Changes to a nanobody designed against 4-hydroxyphenylpyruvate dioxygenase

The target is a bacterial 4-hydroxyphenylpyruvate dioxygenase, an enzyme of tyrosine breakdown, possibly represented here by a single domain.

Target sequence: MTINFNPLGTDGFEFVEYTAATDDGINDLKRLFDSLGFAEIAKHRSKEAWLYRQGDINFIVNAQPHSQAEEFARIHGPSVCGMAFRVEDAAKAMAHALENGGEQYVTEIGPMELSIPAIYGIGESLLYFVDRYGSSSIYDVDFKFYPDAQKRLAEQDVGSMNWTTLLTT

Starting nanobody (VHH): QVQLQESGGGLVQAGGSLRLSCAASGSISSFLSLGWYRQAPGKQRELVAVIIFIVIRYADSVKGRFTISRDNAKNTVYLQMDSLRPEDTAVYYCNAVRLKGGLEEYWGQGTQVTVSS

Predicted structure:
Amino acid sequence: MTINFNPLGTDGFEFVEYTAATDDGINDLKRLFDSLGFAEIAKHRSKEAWLYRQGDINFIVNAQPHSQAEEFARIHGPSVCGMAFRVEDAAKAMAHALENGGEQYVTEIGPMELSIPAIYGIGESLLYFVDRYGSSSIYDVDFKFYPDAQKRLAEQDVGSMNWTTLLTT
Amino acid sequence: QVQLQESGGGLVQAGGSLRLSCAASGSISSFLSLGWYRQAPGKQRELVAVIIFIVIRYADSVKGRFTISRDNAKNTVYLQMDSLRPEDTAVYYCNAVRLKGGLEEYWGQGTQVTVSS
Repeated sequence: MTINFNPLGTDGFEFVEYTAATDDGINDLKRLFDSLGFAEIAKHRSKEAWLYRQGDINFIVNAQPHSQAEEFARIHGPSVCGMAFRVEDAAKAMAHALENGGEQYVTEIGPMELSIPAIYGIGESLLYFVDRYGSSSIYDVDFKFYPDAQKRLAEQDVGSMNWTTLLTT
Repeated sequence: QVQLQESGGGLVQAGGSLRLSCAASGSISSFLSLGWYRQAPGKQRELVAVIIFIVIRYADSVKGRFTISRDNAKNTVYLQMDSLRPEDTAVYYCNAVRLKGGLEEYWGQGTQVTVSS
């Protein structure tokens, strides 16, 4: 099944957020992404969430207890619980989505965390609107990069997987 | 256990097209990753295209020419190959990965694609 996600004139995803119902499922997702050439380069400052990167592609593994991701995983098993679209203006994108029947996701924002506007998508997954991308600025706020993150990215076995920094759809 | 069987390979002229199919013996809707790899003589097996949940990725060498897709109702993964080049000559393998108490990885037997100049 191919899903087309360009509802607001976006040109791609900024990140995709994955979850699983058990610790073993989370570890299996991490192993899958490692095998596909992604590097784990950061952990969220306050949540059980990890940033995996390959080129311009960002995957977040989210294992936060008592969260939308946990509830989503309880219902769906290992799955995509969120997707972030690159937009020119996140507030404008949110206003447009609400005008067209979108339902805003409202949650408490932790100290020093970014407020990324989001609406509910299919199956109560989240659709985020991100207008700061390219220079990794949204990740610098919420994630603590490992001291060797640059080394991990440089030492990826991209030779056997080096086709993989392509578009997402 | 899931069995994967590729079909649709063959001999084709450069610039031509082929459509590979990978039929699974069971449901593919629960798989986290479905993909195509290829191996030319004397080379390492390389990833050609993969569906990771809803994200699709292509090798740079095939981007814009190949299209991966899936049909869950038919338990089949496809690789549409257009504008074929002699360097696309290889055995093409279907791959599928799911979580079931651990990672389970399945491979097809492969189908030969030969692109003549």

Numbering is sequential along each chain and follows no antibody scheme. The site on the target is largely hydrophobic. It combines a helical stretch from D28 to L36, strand residues such as V16, Y18, F59 and V80, and loops carrying P78, M161 and W163. The starting nanobody lays CDR2 against the strands, while CDR1 and CDR3 meet the helix. All structures and outcomes here come from computed predictions, not from measurements of binding.

Step 1. I52V/V55P/L103Y scores far above the starting design and becomes the template, the design on which further changes are made. In CDR2, the smaller V52 keeps its contacts with target L36 and F59 and adds both packing and a backbone hydrogen bond to target Y18. P55 sits against target V16 and F59, as valine did. In CDR3, leucine reached only target D28, whereas Y103 spans D28, R31 and L32 of the helix. The pose shifts, bringing binder L32 onto target Y18 and binder S33 onto target L32, while binder F53 leaves target Y18 and P78. The hydrogen bond and the wider coverage of the helix may both help, but their shares cannot be separated.

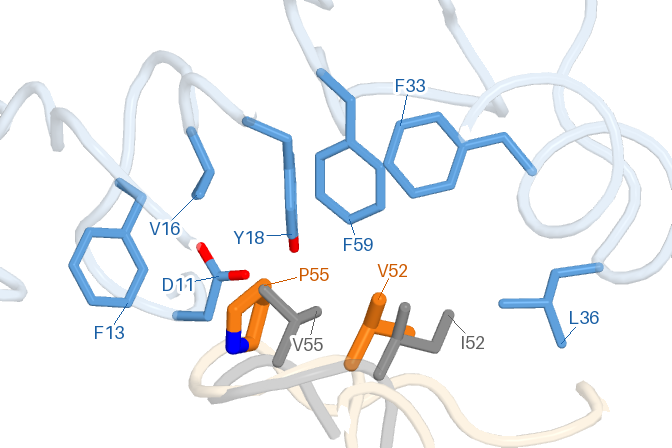
I52V/V55P is shown with old side chains in gray, new ones in orange, and target residues including V16, Y18, L36 and F59 in blue. Throughout, dashed lines are the polar contacts of just the one model drawn; the text counts only contacts that most of the models share.

Step 2. With V52L/P55A/Y103L, predicted affinity is lower than the template's. L52 reaches target F33, F38 and M161 but gives up the hydrogen bond to Y18, and A55 moves from target V16 and F59 to M161 and W163. L103 gains a backbone hydrogen bond to target D28 while losing R31 and L32. The nanobody settles differently, and its new contacts apparently do not repay the lost ones.

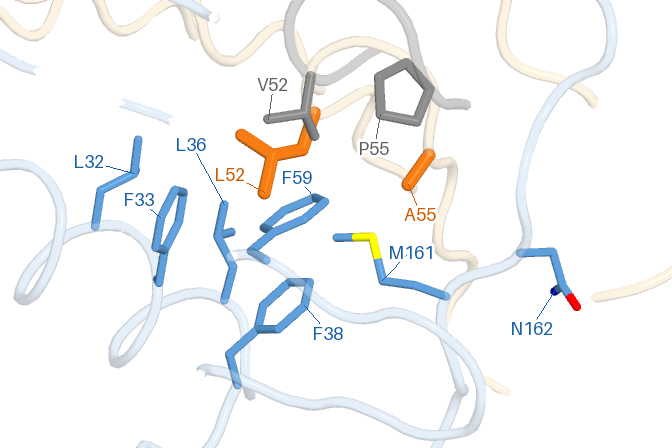
V52L/P55A is shown among target F33, L36, F38, F59 and M161.

Step 3. L32W/S33F/L99F comes out far behind in the prediction. In the template, binder L32 lies against target Y18, L29 and L32, binder S33 against target L32, and binder L99 against target D28, L29 and P78. The variant cannot be placed reliably, so its contacts are unknown. Three added aromatic side chains may simply be too bulky beside the helix.

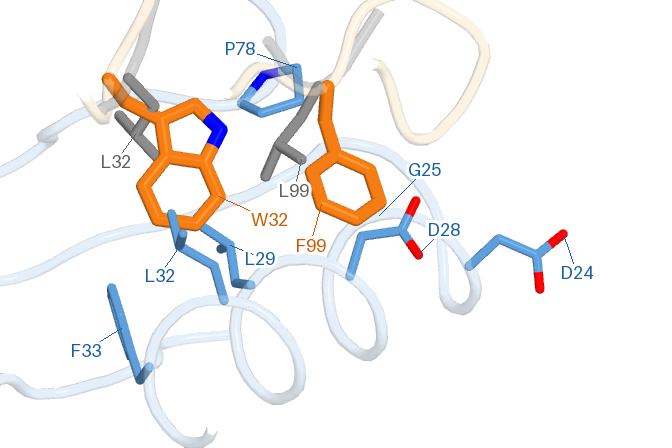
L32W/L99F is laid onto the template's pose near target D28, L29, L32 and P78.

Step 4. For S33F/R57L/Y103D, predicted binding is greatly reduced. Binder F33 adds a contact with target L36, and L57 trades arginine's hydrogen bond to target Q54 for packing against F38, F59 and W163. D103 replaces the ring that covered the helix with a carboxylate close to target D28. The pose moves, and binder P55 and V97 lose target F59 and L32, respectively. Repulsion between the two aspartates is a plausible contributor, though it is not tested alone.

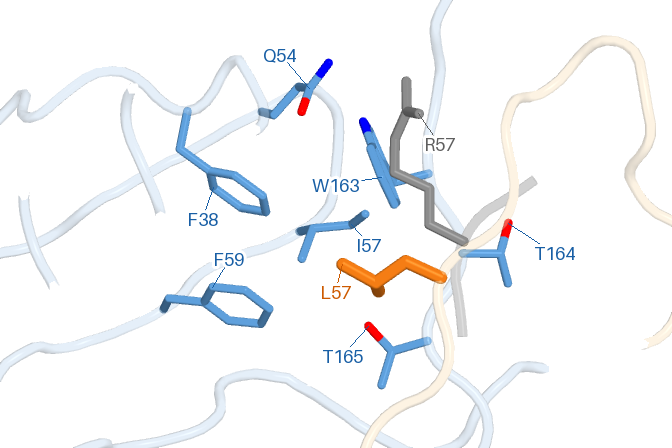
R57L is shown with target F38, Q54, I57, F59 and W163.

Step 5. L32H/R57Q scores far below the template. Histidine puts a polar ring where leucine met target Y18, L29 and L32, and glutamine shortens and neutralizes the side chain that reached target Q54 and M161. No dependable complex emerges, so the contacts cannot tell us which change matters.

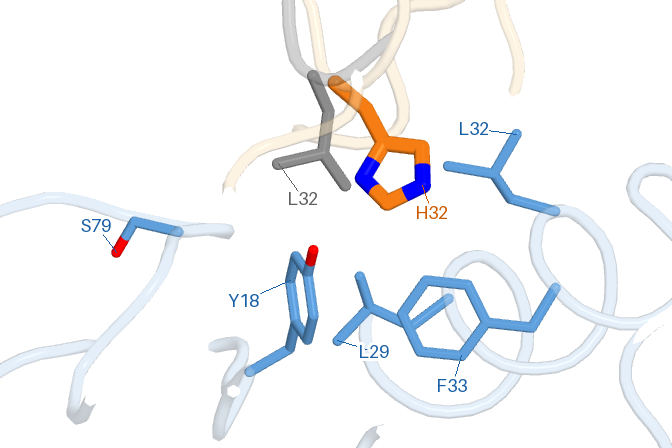
L32H is superimposed on the template's pose beside target Y18, L29, L32 and F33.

Step 6. Predicted affinity for S33N/Y103M is much lower. In a shifted pose, N33 only grazes target L32 and L36, where serine sat against the former. M103 retains target L32 but loses D28 and R31. A flexible methionine probably covers this part of the helix less well than a flat ring.

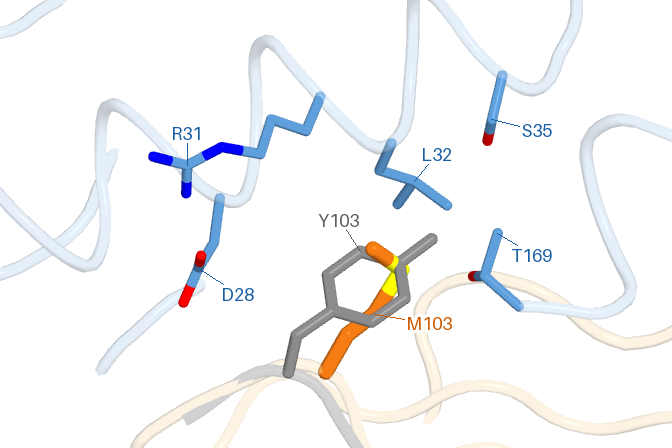
Y103M is shown beside target D28, R31, L32 and S35.

Step 7. S33R/Y103H falls far behind the template in the prediction. Both original side chains rest on target L32, and the variant has no trustworthy pose to compare. Arginine may be too long and too charged for the serine's place, and histidine offers less surface than tyrosine.

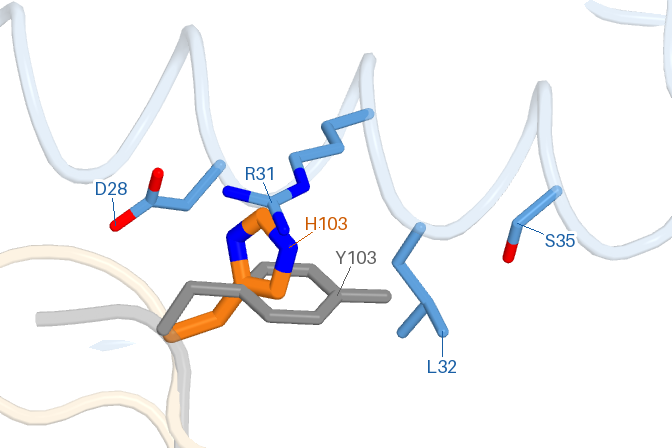
Y103H is laid onto the template's pose next to target D28, R31, L32 and S35.

Step 8. With S33T/F53L/L99I, predicted binding is sharply reduced. The changes look conservative, yet the nanobody's placement becomes uncertain. In the template, S33 and L99 contact the target helix and F53 contacts target V80. Branching near the backbone at 33 and 99, or the missing ring at 53, could spoil the fit.

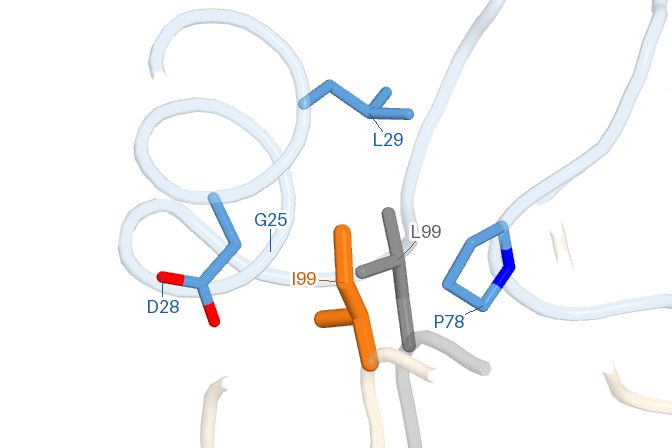
L99I is shown with target G25, D28, L29 and P78.

Step 9. L32N/K100E scores above the template and replaces it. N32 gives up leucine's packing against target Y18, L29 and L32 and merely brushes P78. E100 also just brushes target P78, where lysine had no steady contact. Those contacts do not explain the gain. The pose shifts, however, and binder F53 now packs against target Y18, L29 and P78, so the benefit may be indirect, through a better seated phenylalanine.

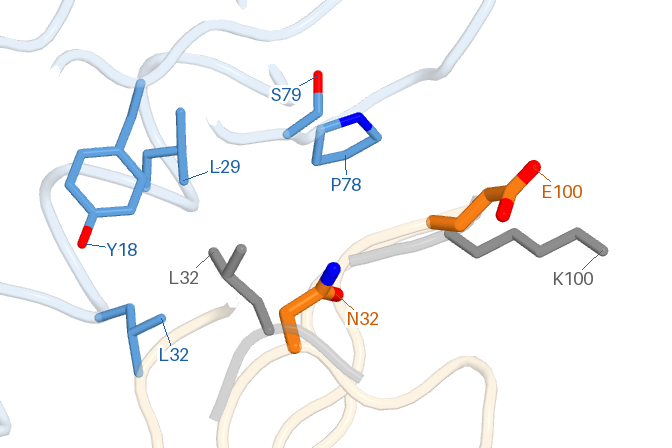
L32N/K100E is shown near target Y18, L29, L32, P78 and S79.

Step 10. R57M/Y58F has higher predicted affinity and becomes the new template. Arginine made a hydrogen bond to target Q54 and touched target I57. Methionine loses that bond but lies among target F38, I57, F59 and W163, a hydrophobic cluster that should suit an uncharged, flexible side chain. F58, like the tyrosine before it, hardly meets the target. The visible gain in packing is at 57, although the two changes are tested together.

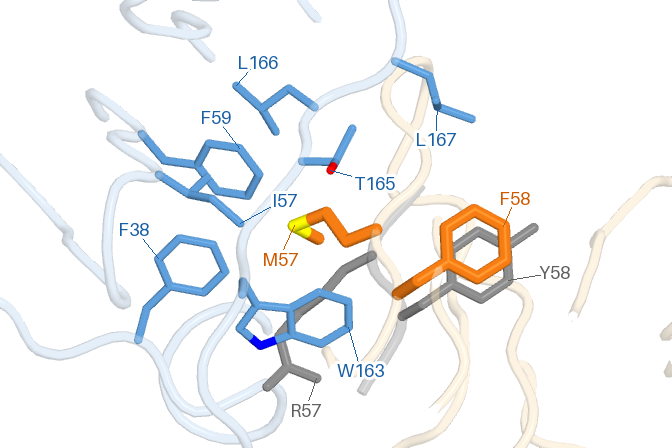
R57M/Y58F is shown with target F38, I57, F59 and W163.

Step 11. F53L/P55L/V97L comes out behind in the prediction. L53 keeps most of phenylalanine's partners but loses target L29, L55 exchanges target V16 for W163, and L97 stays on target L32. Nearby, binder V52 loses its hydrogen bond to target Y18 and its contact with L36, and binder M57 leaves target I57. Binder E100 now rests on target P78, but that seems too little to offset a disturbed CDR2.

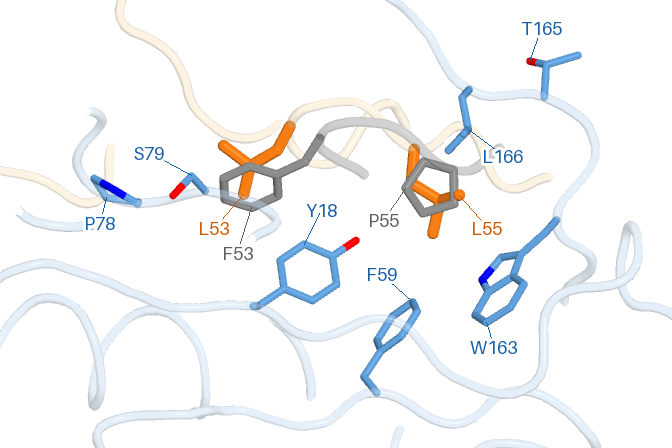
F53L/P55L is shown among target Y18, F59, P78, S79 and W163.

Step 12. A59T/G102H leaves predicted binding essentially unchanged, and the template stays. Alanine packed against target M161, whereas T59 only skims S160 and M161. H102 has the same marginal contact with target D28 as glycine. Both positions appear peripheral.

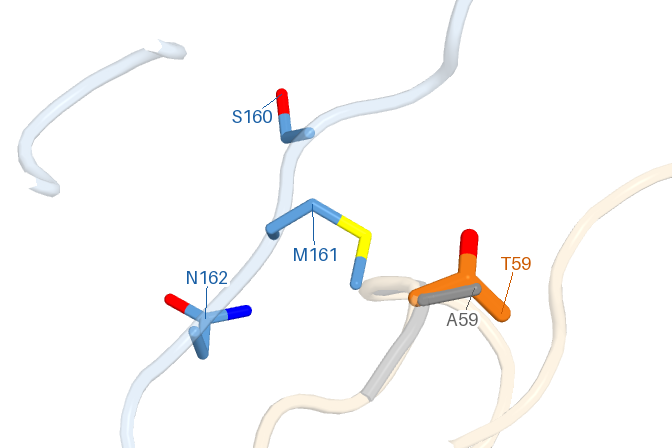
A59T is shown beside target S160, M161 and N162.

Step 13. V52F/A59S/V97W scores far below the template. F52 adds target L32 and F33 and F59 to its partners but lacks the backbone hydrogen bond to Y18. S59 loosens from target M161, W97 extends to target S35, and binder S33 loses target L32. The large rings touch more of the target, yet they may prevent the neighboring backbone from seating closely.

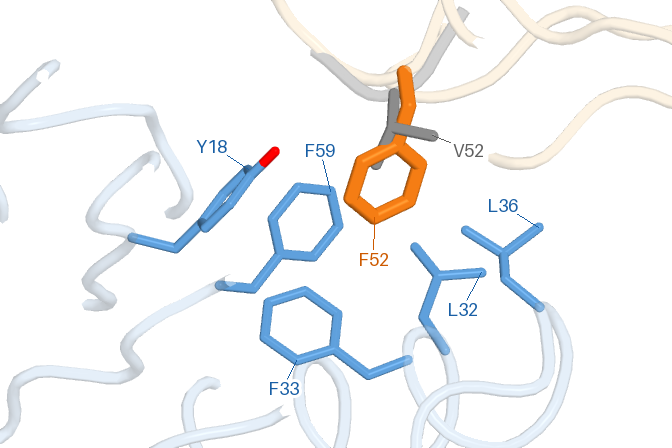
V52F is shown with target Y18, L32, F33, L36 and F59.

Step 14. V97T/Y103W comes out about level with the template in the prediction and is not kept. T97, similar in shape to valine, still meets target L32, and W103 covers target D28, R31 and L32 just as tyrosine does. This suggests that a broad aromatic face matters more at 103 than the tyrosine hydroxyl.

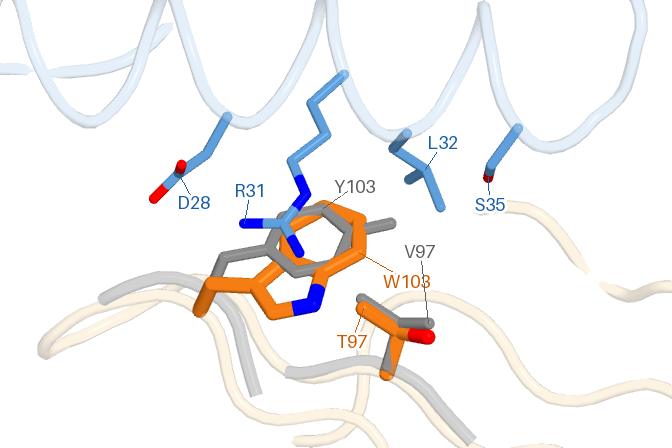
V97T/Y103W is shown against target D28, R31, L32 and S35.

Step 15. With L99K/Y103Q, predicted affinity is much lower. Leucine packed against target D28, L29 and P78, while K99 loses L29 and scarcely reaches the other two, with no salt bridge seen. Q103 leaves target D28, keeps R31 and L32, and makes hydrogen bonds to target S35 and the L32 backbone. The new polar bonds apparently cannot make up for the lost packing.

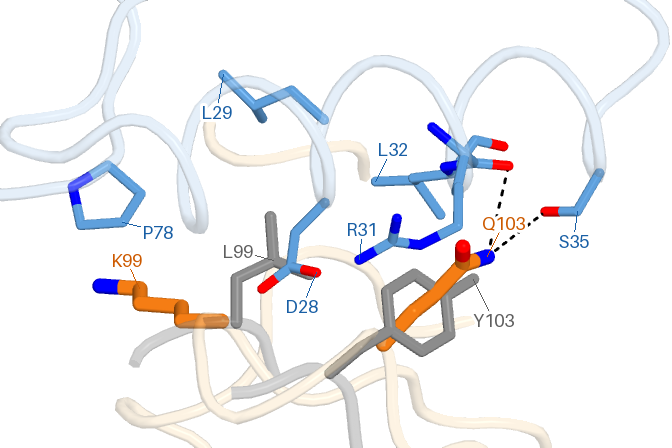
L99K/Y103Q is shown with target D28, L29, R31, L32, S35 and P78.

Step 16. S33A/F58Y scores about the same as the template, which is retained. A33 rests on target L32 as serine does, so the serine hydroxyl looks dispensable. Y58 makes a backbone-to-backbone hydrogen bond with target N162 and packs against T164, and binder K63 bonds to the backbone of target W163. Binder M57 loses W163, however, which may cancel these gains.

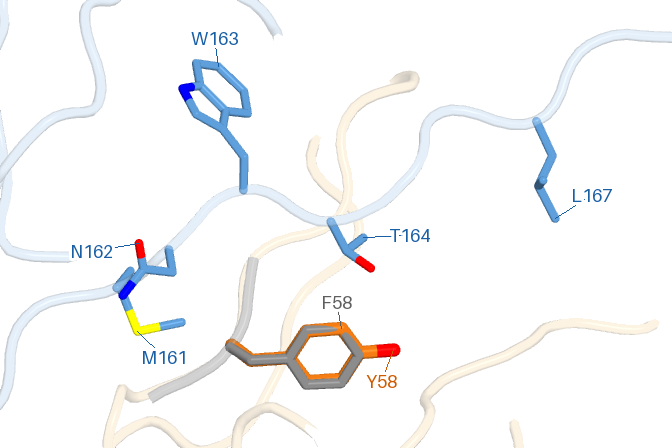
F58Y is shown near target M161, N162, W163 and T164.

Step 17. For M57I/F58Y, predicted binding is about unchanged, and neither change is carried forward. The binder's new isoleucine keeps target F38, I57 and F59 and swaps W163 for M161. Binder Y58 and K63 make the same loop contacts as in step 16. The cluster seems to accept either hydrophobic side chain, and the extra hydrogen bonds again bring no net gain.

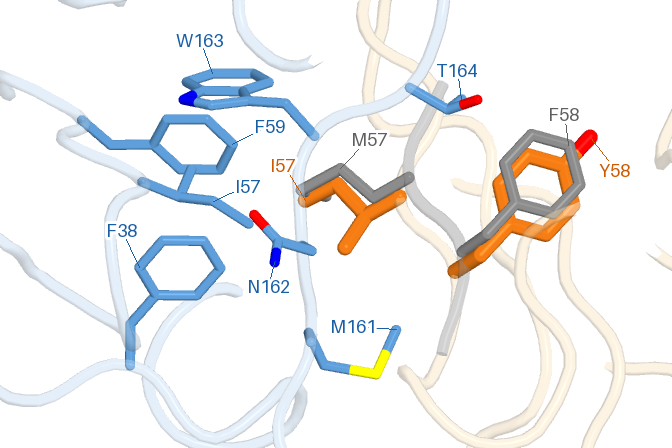
M57I/F58Y is shown among target F38, I57, F59, M161, N162 and W163.

The best design is the template from step 10, which scores far above the start and has a confidently predicted interface. It carries L32N/I52V/V55P/R57M/Y58F/K100E/L103Y, accumulated in steps 1, 9 and 10.

Final sequence: QVQLQESGGGLVQAGGSLRLSCAASGSISSFNSLGWYRQAPGKQRELVAVIVFIPIMFADSVKGRFTISRDNAKNTVYLQMDSLRPEDTAVYYCNAVRLEGGYEEYWGQGTQVTVSS

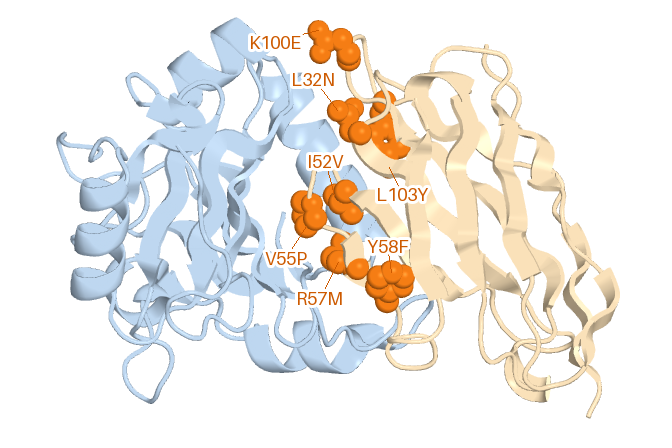
The whole final complex is shown with the target in pale blue, the nanobody in pale orange, and side chains that differ from the start as orange spheres.

Against the target's strands, the predictions favor a closely fitted, hydrophobic CDR2. That means a compact V52 with its backbone hydrogen bond to target Y18, an aromatic F53 among target Y18, L29 and P78 to V80, and P55 over target V16 and F59. Position 57 does well with methionine or isoleucine against target F38, I57 and F59. In the final model, framework L47 and D60 also hold the target loop from M161 to T164. Along the helix, the predictions favor serine or alanine at binder position 33, valine or threonine at 97, leucine at 99, and tyrosine or tryptophan at 103. Binder position 32 need not be hydrophobic, and 58, 59 and 102 allow some variation.

What to avoid is less certain, because every step combines changes. The designs that fall behind in the prediction carry bulkier residues at binder positions 33, 52 or 97, lose the ring at 53, replace P55 or L99, or give up the large aromatic at 103, in one case for a negative charge beside target D28. Histidine and tryptophan at binder position 32 also appear only in designs that score far lower. Overall, the predictions favor keeping this close packing over adding bulk or hydrogen bonds at its expense.